# Minibinder design against a plant ADP-ribosyl cyclase/cyclic ADP-ribose hydrolase

A tryptophan on an exposed β-strand is the landmark of this site on an ADP-ribosyl cyclase/cyclic ADP-ribose hydrolase from a flowering plant (Mesangiospermae). The starting design, a 63-residue minibinder, paired its second strand with that strand and laid its first helix along the hydrophobic surface beside it. All structures and binding outcomes here were computed, and none came from an assay.

Target sequence: MASTSTQKASSVTISHTYDVFLSFRGEDTRKNFTDHLYKNLDAYGICTFRDDEELEKGRDIAFDLSRAIEESKIFIVIFSKNYANSRWCLNELLKIIESMEEEGKIVLPIFYHVNPSDVRKQLGSYGDAFANHEKDADEEKKARIQKWRTALSKASNLSGWHIDEQ

Starting binder sequence: MSLKSRIMAILIDVMGGDVTYDSEDKVITLSSSSSDDDDDDDDSSNRVKISKSELKEFLKQYQ

A script chose the mutations, all in the binder, and applied each set to the best design so far.

## 1. I7->P + V27->I

The binder's I7, in the first helix, packed against target V20 and I74, while V27, in the second strand, touched target F111, P116, G160 and H162. After I7->P + V27->I, the binder showed a predicted loss in affinity relative to the starting design.

The variant could not be placed reliably on the target. Proline lacks a backbone NH and may have disrupted the helix, though the two mutations were not separated.

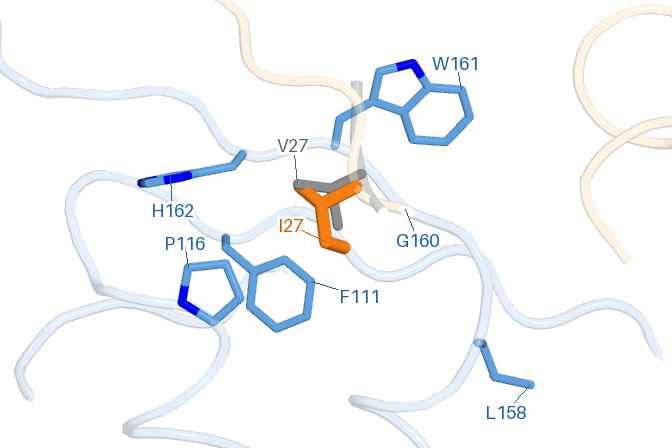
V27->I near target F111, P116, G160 and H162, with the old side chain gray, the new one orange and the target's residues blue. Dashes in these pictures mark polar contacts in a single prediction; the text goes by what most predictions agree on, which may be fewer bonds.

## 2. I28->V

The binder's I28 paired with target G160 and H162 through backbone hydrogen bonds and rested on the landmark tryptophan, W161. I28->V had a roughly neutral influence on predicted binding and was not kept.

Valine preserved these contacts. Both residues are β-branched and suit a strand, and backbone pairing probably had little need of the extra carbon.

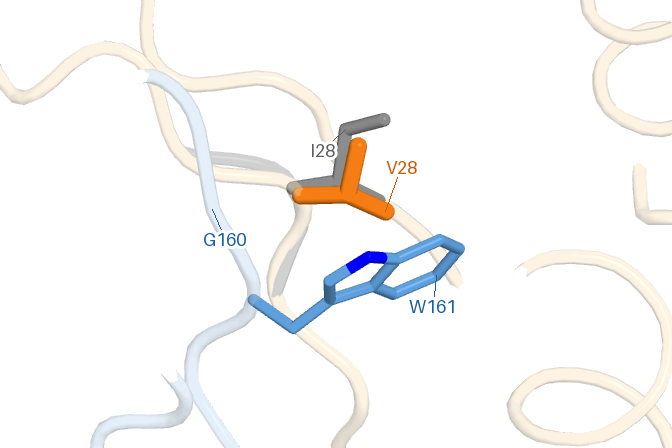
I28->V beside target G160 and W161.

## 3. L11->F

L11, in the binder's first helix, sat against target L37, I110 and W161. The L11->F variant was predicted to bind about as well as the starting design, and leucine stayed.

The ring kept those partners and also reached target I76. This hydrophobic patch apparently had room for a larger group without rewarding it.

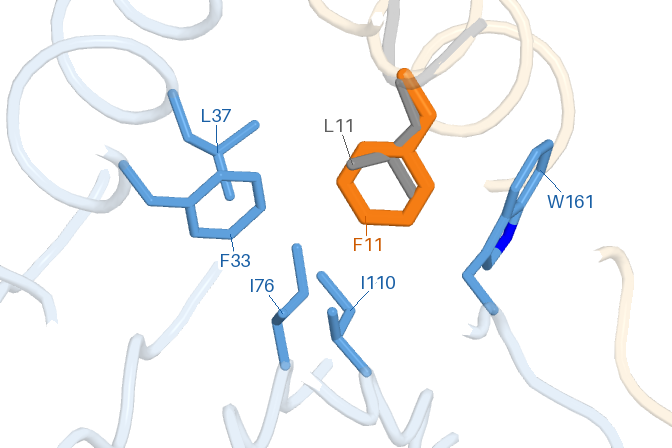
L11->F among target F33, L37, I76, I110 and W161.

## 4. M8->Y + I28->V

The binder's M8, in the first helix, and I28, in the paired strand, both leaned on target W161. With M8->Y + I28->V, binding was expected to stay about level with the starting design, so neither mutation was adopted.

Tyrosine added contact with target L108, and valine again preserved the strand pairing. Since I28->V alone had been neutral, the tyrosine probably made little difference either.

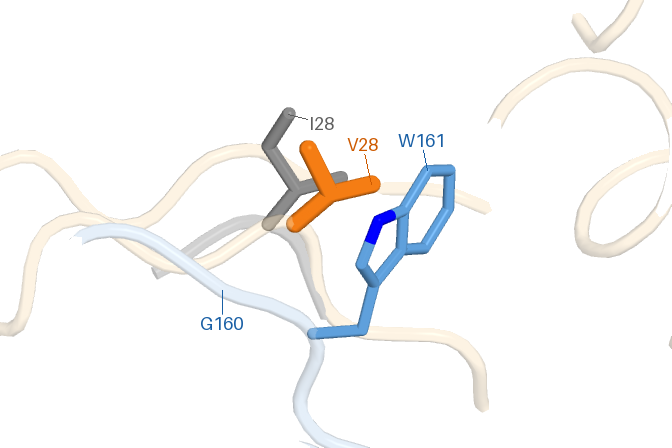
I28->V, one of this variant's two mutations, next to target G160 and W161.

## 5. T29->R + L55->M

T29, in the binder's second strand, lay against target H162, and L55, in its second helix, touched target W161. With T29->R + L55->M, predicted binding went up sharply. This became the best design so far, and both mutations were carried forward.

Arginine kept the packing on H162 and added a hydrogen bond to it, while methionine had no consistent contact with the target. Elsewhere, binder K26 gained a hydrogen bond to the backbone of target N157, and binder F58 and Y62 met target S159 and I106, respectively. The second helix may have settled into a better position, but neither mutation could be credited alone.

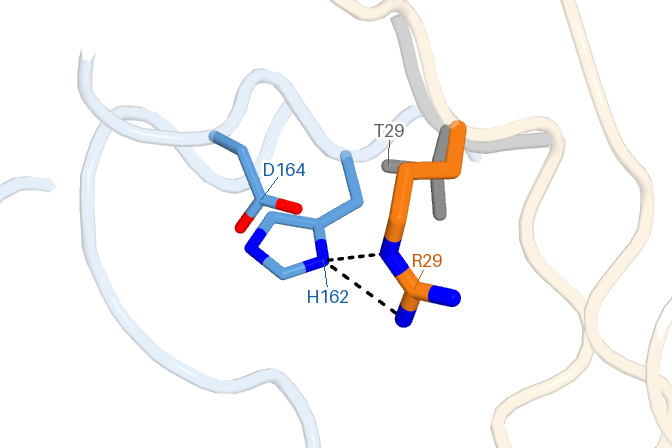
T29->R beside target H162 and D164.

## 6. M15->I + S32->G

M15, in the binder's first helix, reached target F33 and I163, whereas S32, in the second strand, only grazed target Q166. The binder carrying M15->I + S32->G was predicted to fall far short of the best design so far.

No dependable model of the complex emerged. Isoleucine has less reach than methionine and suits a helix less well, and glycine can loosen a strand, so either could have contributed.

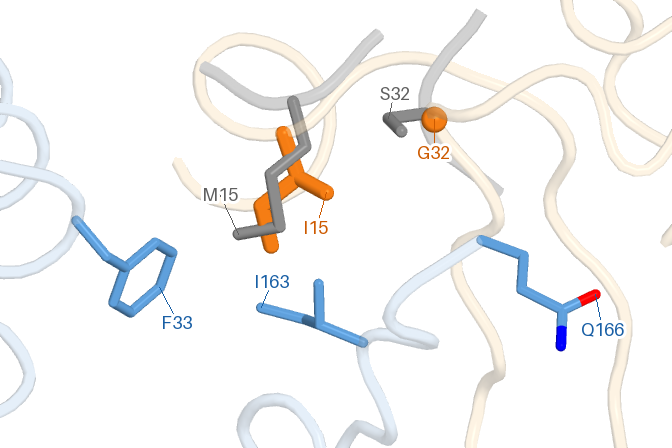
M15->I + S32->G with target F33, I163 and Q166.

## 7. R29->T + F58->L

The binder's R29 packed against and hydrogen-bonded to target H162, and F58, in the second helix, rested on target S159. After R29->T + F58->L, the binder showed a large loss in predicted affinity.

Its position on the target became uncertain. The result fitted a useful role for arginine, but removing the phenylalanine ring at the same time left that unproven.

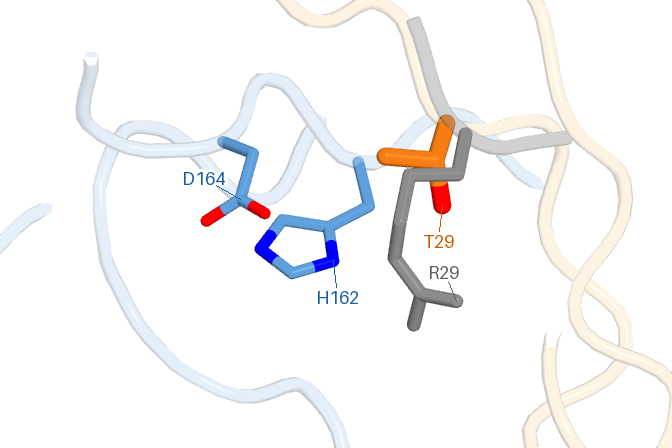
R29->T next to target H162 and D164.

## 8. Y62->L

Y62, near the end of the binder's second helix, covered target I106, L108 and S159 and hydrogen-bonded to the S159 backbone. Y62->L strongly disfavored binding in the prediction.

Leucine only brushed those residues, and the bond from binder K26 to target N157 also disappeared. Tyrosine probably suited this spot because it offered both a broad ring for the hydrophobic side chains and a hydroxyl for the nearby backbone.

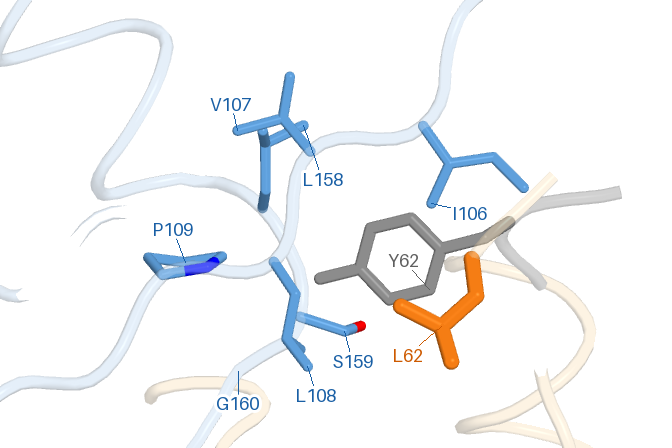
Y62->L near target I106, L108 and S159.

## 9. K26->F

K26, in the binder's second strand, hydrogen-bonded to the backbone of target N157 and paired backbone to backbone with target G160. The K26->F variant was predicted to bind much worse than the best design so far.

No trustworthy binding mode was found. A rigid, nonpolar ring may have been a poor match for the exposed backbone of this target loop, which a flexible lysine could accommodate.

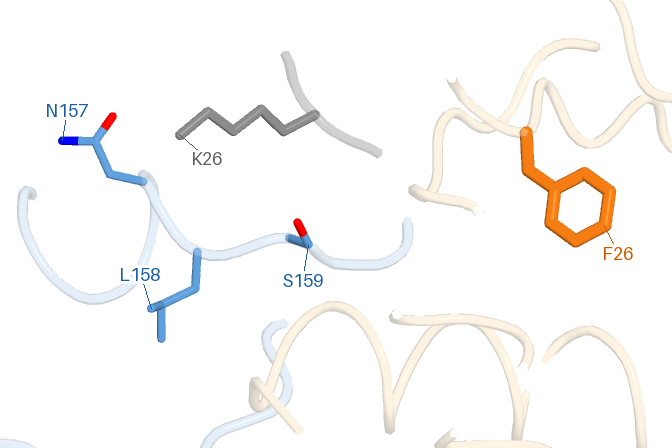
K26->F near target N157, L158 and S159, with the variant laid onto the earlier design's pose.

## 10. I7->F

The binder's I7 nestled against V20 and I74 in the target's sheet. With I7->F, binding was expected to decrease steeply.

The ring left those residues for target I76, L108, I110 and W161. Along the same helix, binder L11 and V14 picked up target F33, while L3 lost target D19 and K73, and L11 lost target L37. The bulkier side chain seems to have shifted the helix into a poorer fit despite its new partners.

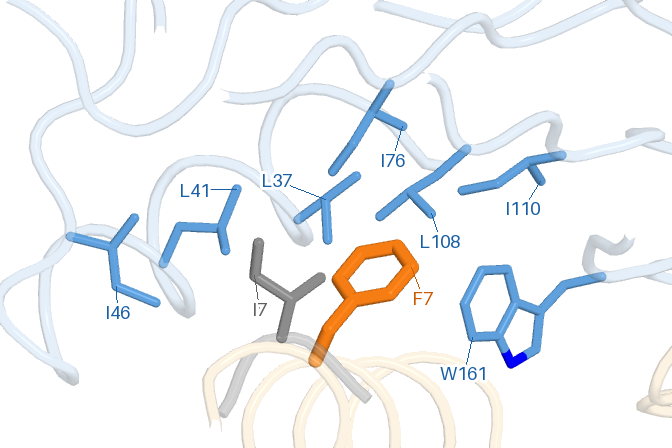
I7->F among target I76, L108, I110 and W161.

## 11. I7->M + K26->G

Binder I7 anchored the first helix on target V20 and I74, and binder K26 bonded to the backbones of target N157 and G160. With I7->M + K26->G, predicted binding went down a long way.

The model gave no reliable placement. Methionine lacks isoleucine's compact, branched shape, and glycine may have made the strand too flexible, but their effects could not be told apart.

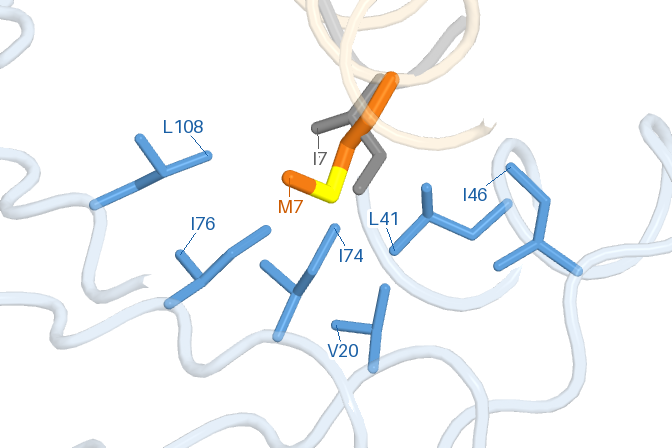
I7->M near target V20, I74, I76 and L108.

## 12. R6->V

R6, in the binder's first helix, hydrogen-bonded to the backbone of target Y44. The binder carrying R6->V was predicted to underperform the best design so far by a wide margin.

The complex could not be modelled with confidence. Valine cannot donate a side-chain hydrogen bond and favors helices less than arginine does, either of which might explain the loss.

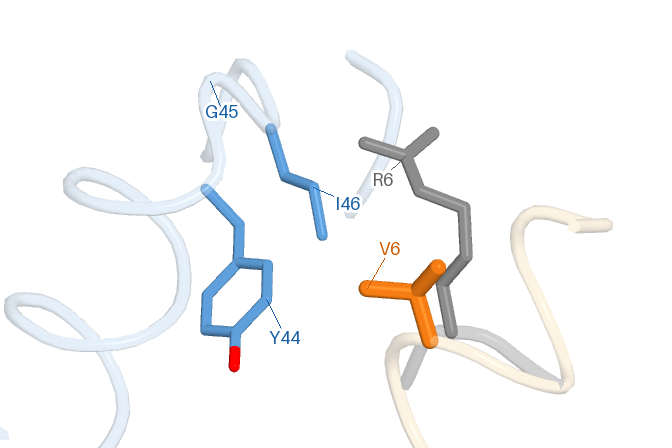
R6->V beside target Y44, G45 and I46.

## 13. V27->I + Y62->W

The binder's V27 touched target F111, G160, W161 and H162, while Y62 spanned target I106, L108 and S159 and bonded to the S159 backbone. After V27->I + Y62->W, predicted affinity dropped markedly.

Isoleucine kept valine's partners. Tryptophan lay against S159 and W161, giving up I106, L108 and the hydrogen bond. Binder K26 also lost its bond to target N157, and binder F58 left S159. These changes and the earlier leucine result pointed toward position 62, although V27->I was never tested alone.

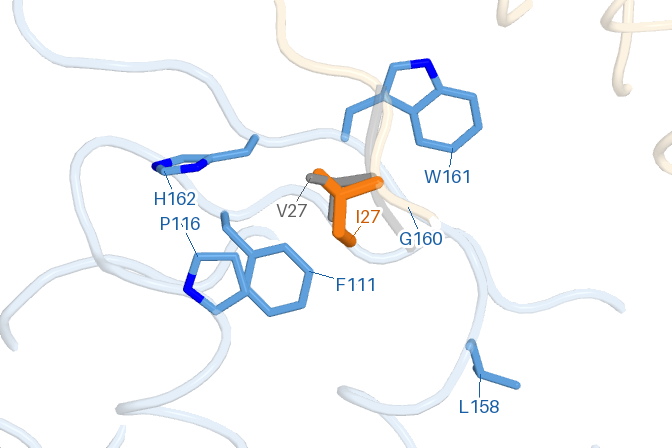
V27->I among target F111, G160, W161 and H162.

## 14. V14->I

V14, in the binder's first helix, packed against H36 and N40 on a target helix. V14->I disfavored predicted binding.

Isoleucine kept N40 but traded H36 for target L37, while binder L11 lost L37 and binder L3 lost target K73. The added carbon may have nudged the two helices out of their preferred fit.

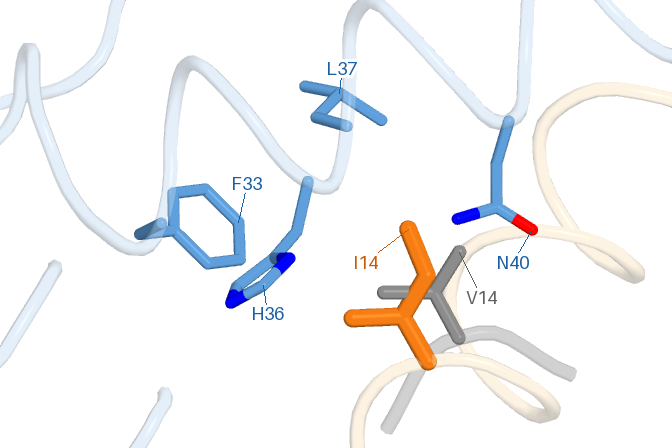
V14->I facing target H36, L37 and N40.

## 15. V27->W + F58->N

Binder V27 lay against target F111 and the G160–H162 stretch, and binder F58 rested on target S159. The V27->W + F58->N variant was predicted to bind far worse.

Its bound arrangement was left unresolved. Tryptophan could have crowded the strand pairing, or the small, polar asparagine could have weakened packing around the second helix.

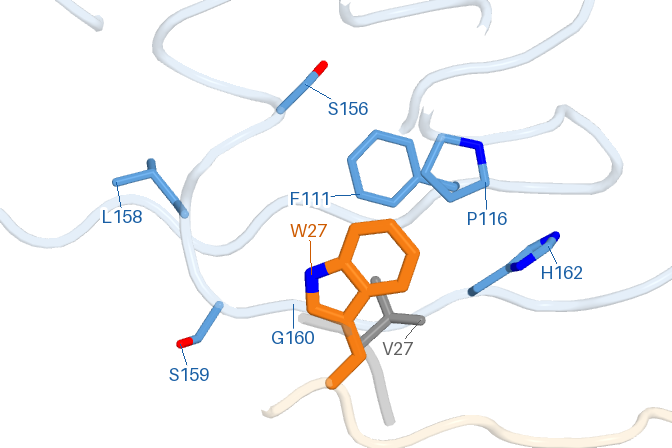
V27->W near target F111, P116, G160 and H162.

## 16. I10->L + S32->H

I10, in the binder's first helix, contacted target N40, L41, Y44 and I46, and binder S32 made glancing contact with target Q166. With I10->L + S32->H, binding was expected to decrease greatly.

Leucine lost I46, histidine found no stable partner, and binder Y62 lost its bond to the backbone of target S159. These modest changes did not readily explain so large a drop.

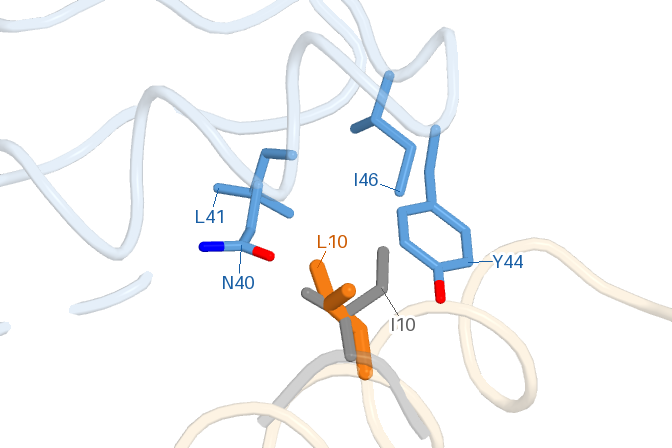
I10->L against target N40, L41, Y44 and I46.

## 17. M15->Y

M15, in the binder's first helix, touched target F33 and I163. With M15->Y, predicted binding went up substantially, and the mutation was kept.

Tyrosine retained both partners, added packing on target H36 and L37, and hydrogen-bonded to H36 and the L37 backbone. Binder I7 also gained target L108, while binder L11 lost L37. The ring probably filled this hydrophobic corner more fully while its hydroxyl found polar partners.

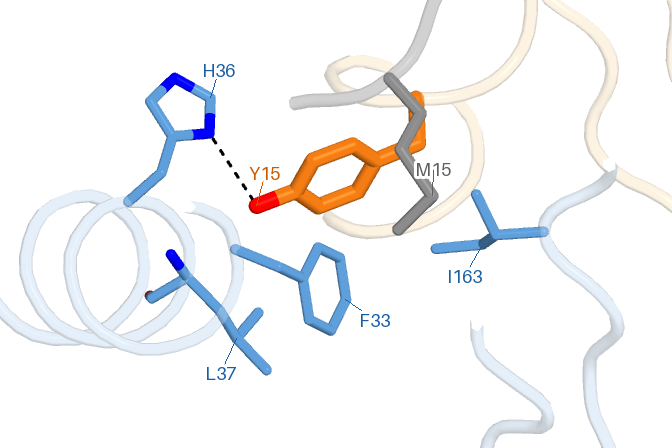
M15->Y among target F33, H36, L37 and I163.

## The final design

The best design overall was variant 17, carrying M15->Y + T29->R + L55->M. It was predicted to bind far better than the start, with a confidently modelled interface.

Final binder sequence: MSLKSRIMAILIDVYGGDVTYDSEDKVIRLSSSSSDDDDDDDDSSNRVKISKSEMKEFLKQYQ

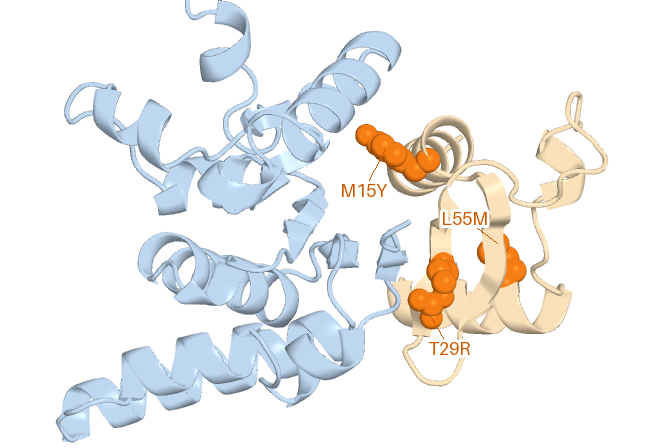
The whole final complex, with the target pale blue, the binder pale orange and side chains that differ from the start as orange spheres.

## What this target wants

The predictions favored a binder that enclosed target W161 with hydrophobic side chains and paired a strand with target G160, H162 and D164 through binder positions 26, 28 and 30. On that strand, position 28 accepted isoleucine or valine. Lysine was preferred to phenylalanine at 26, although its bond to target N157 was absent from the final model. Arginine at 29, facing target H162, was favored together with methionine at 55.

In the binder's first helix, the predictions favored arginine at 6 for the target's Y44 backbone, and compact side chains at 7 and 14, namely isoleucine and valine. Positions 8 and 11 tolerated aromatic rings without benefit. Tyrosine was favored at binder positions 15 and 62, where it could both pack and hydrogen-bond, to target H36 and L37 in the first case and S159 in the second.

The changes to avoid, by these predictions, were added bulk at 7 or 14 and hydrophobic replacements that removed the polar groups at 6, 26 or 62. Binder V27, F58, I10 and S32 were changed only in paired mutations that lowered predicted binding, so keeping them is the cautious choice, though their individual importance remained uncertain.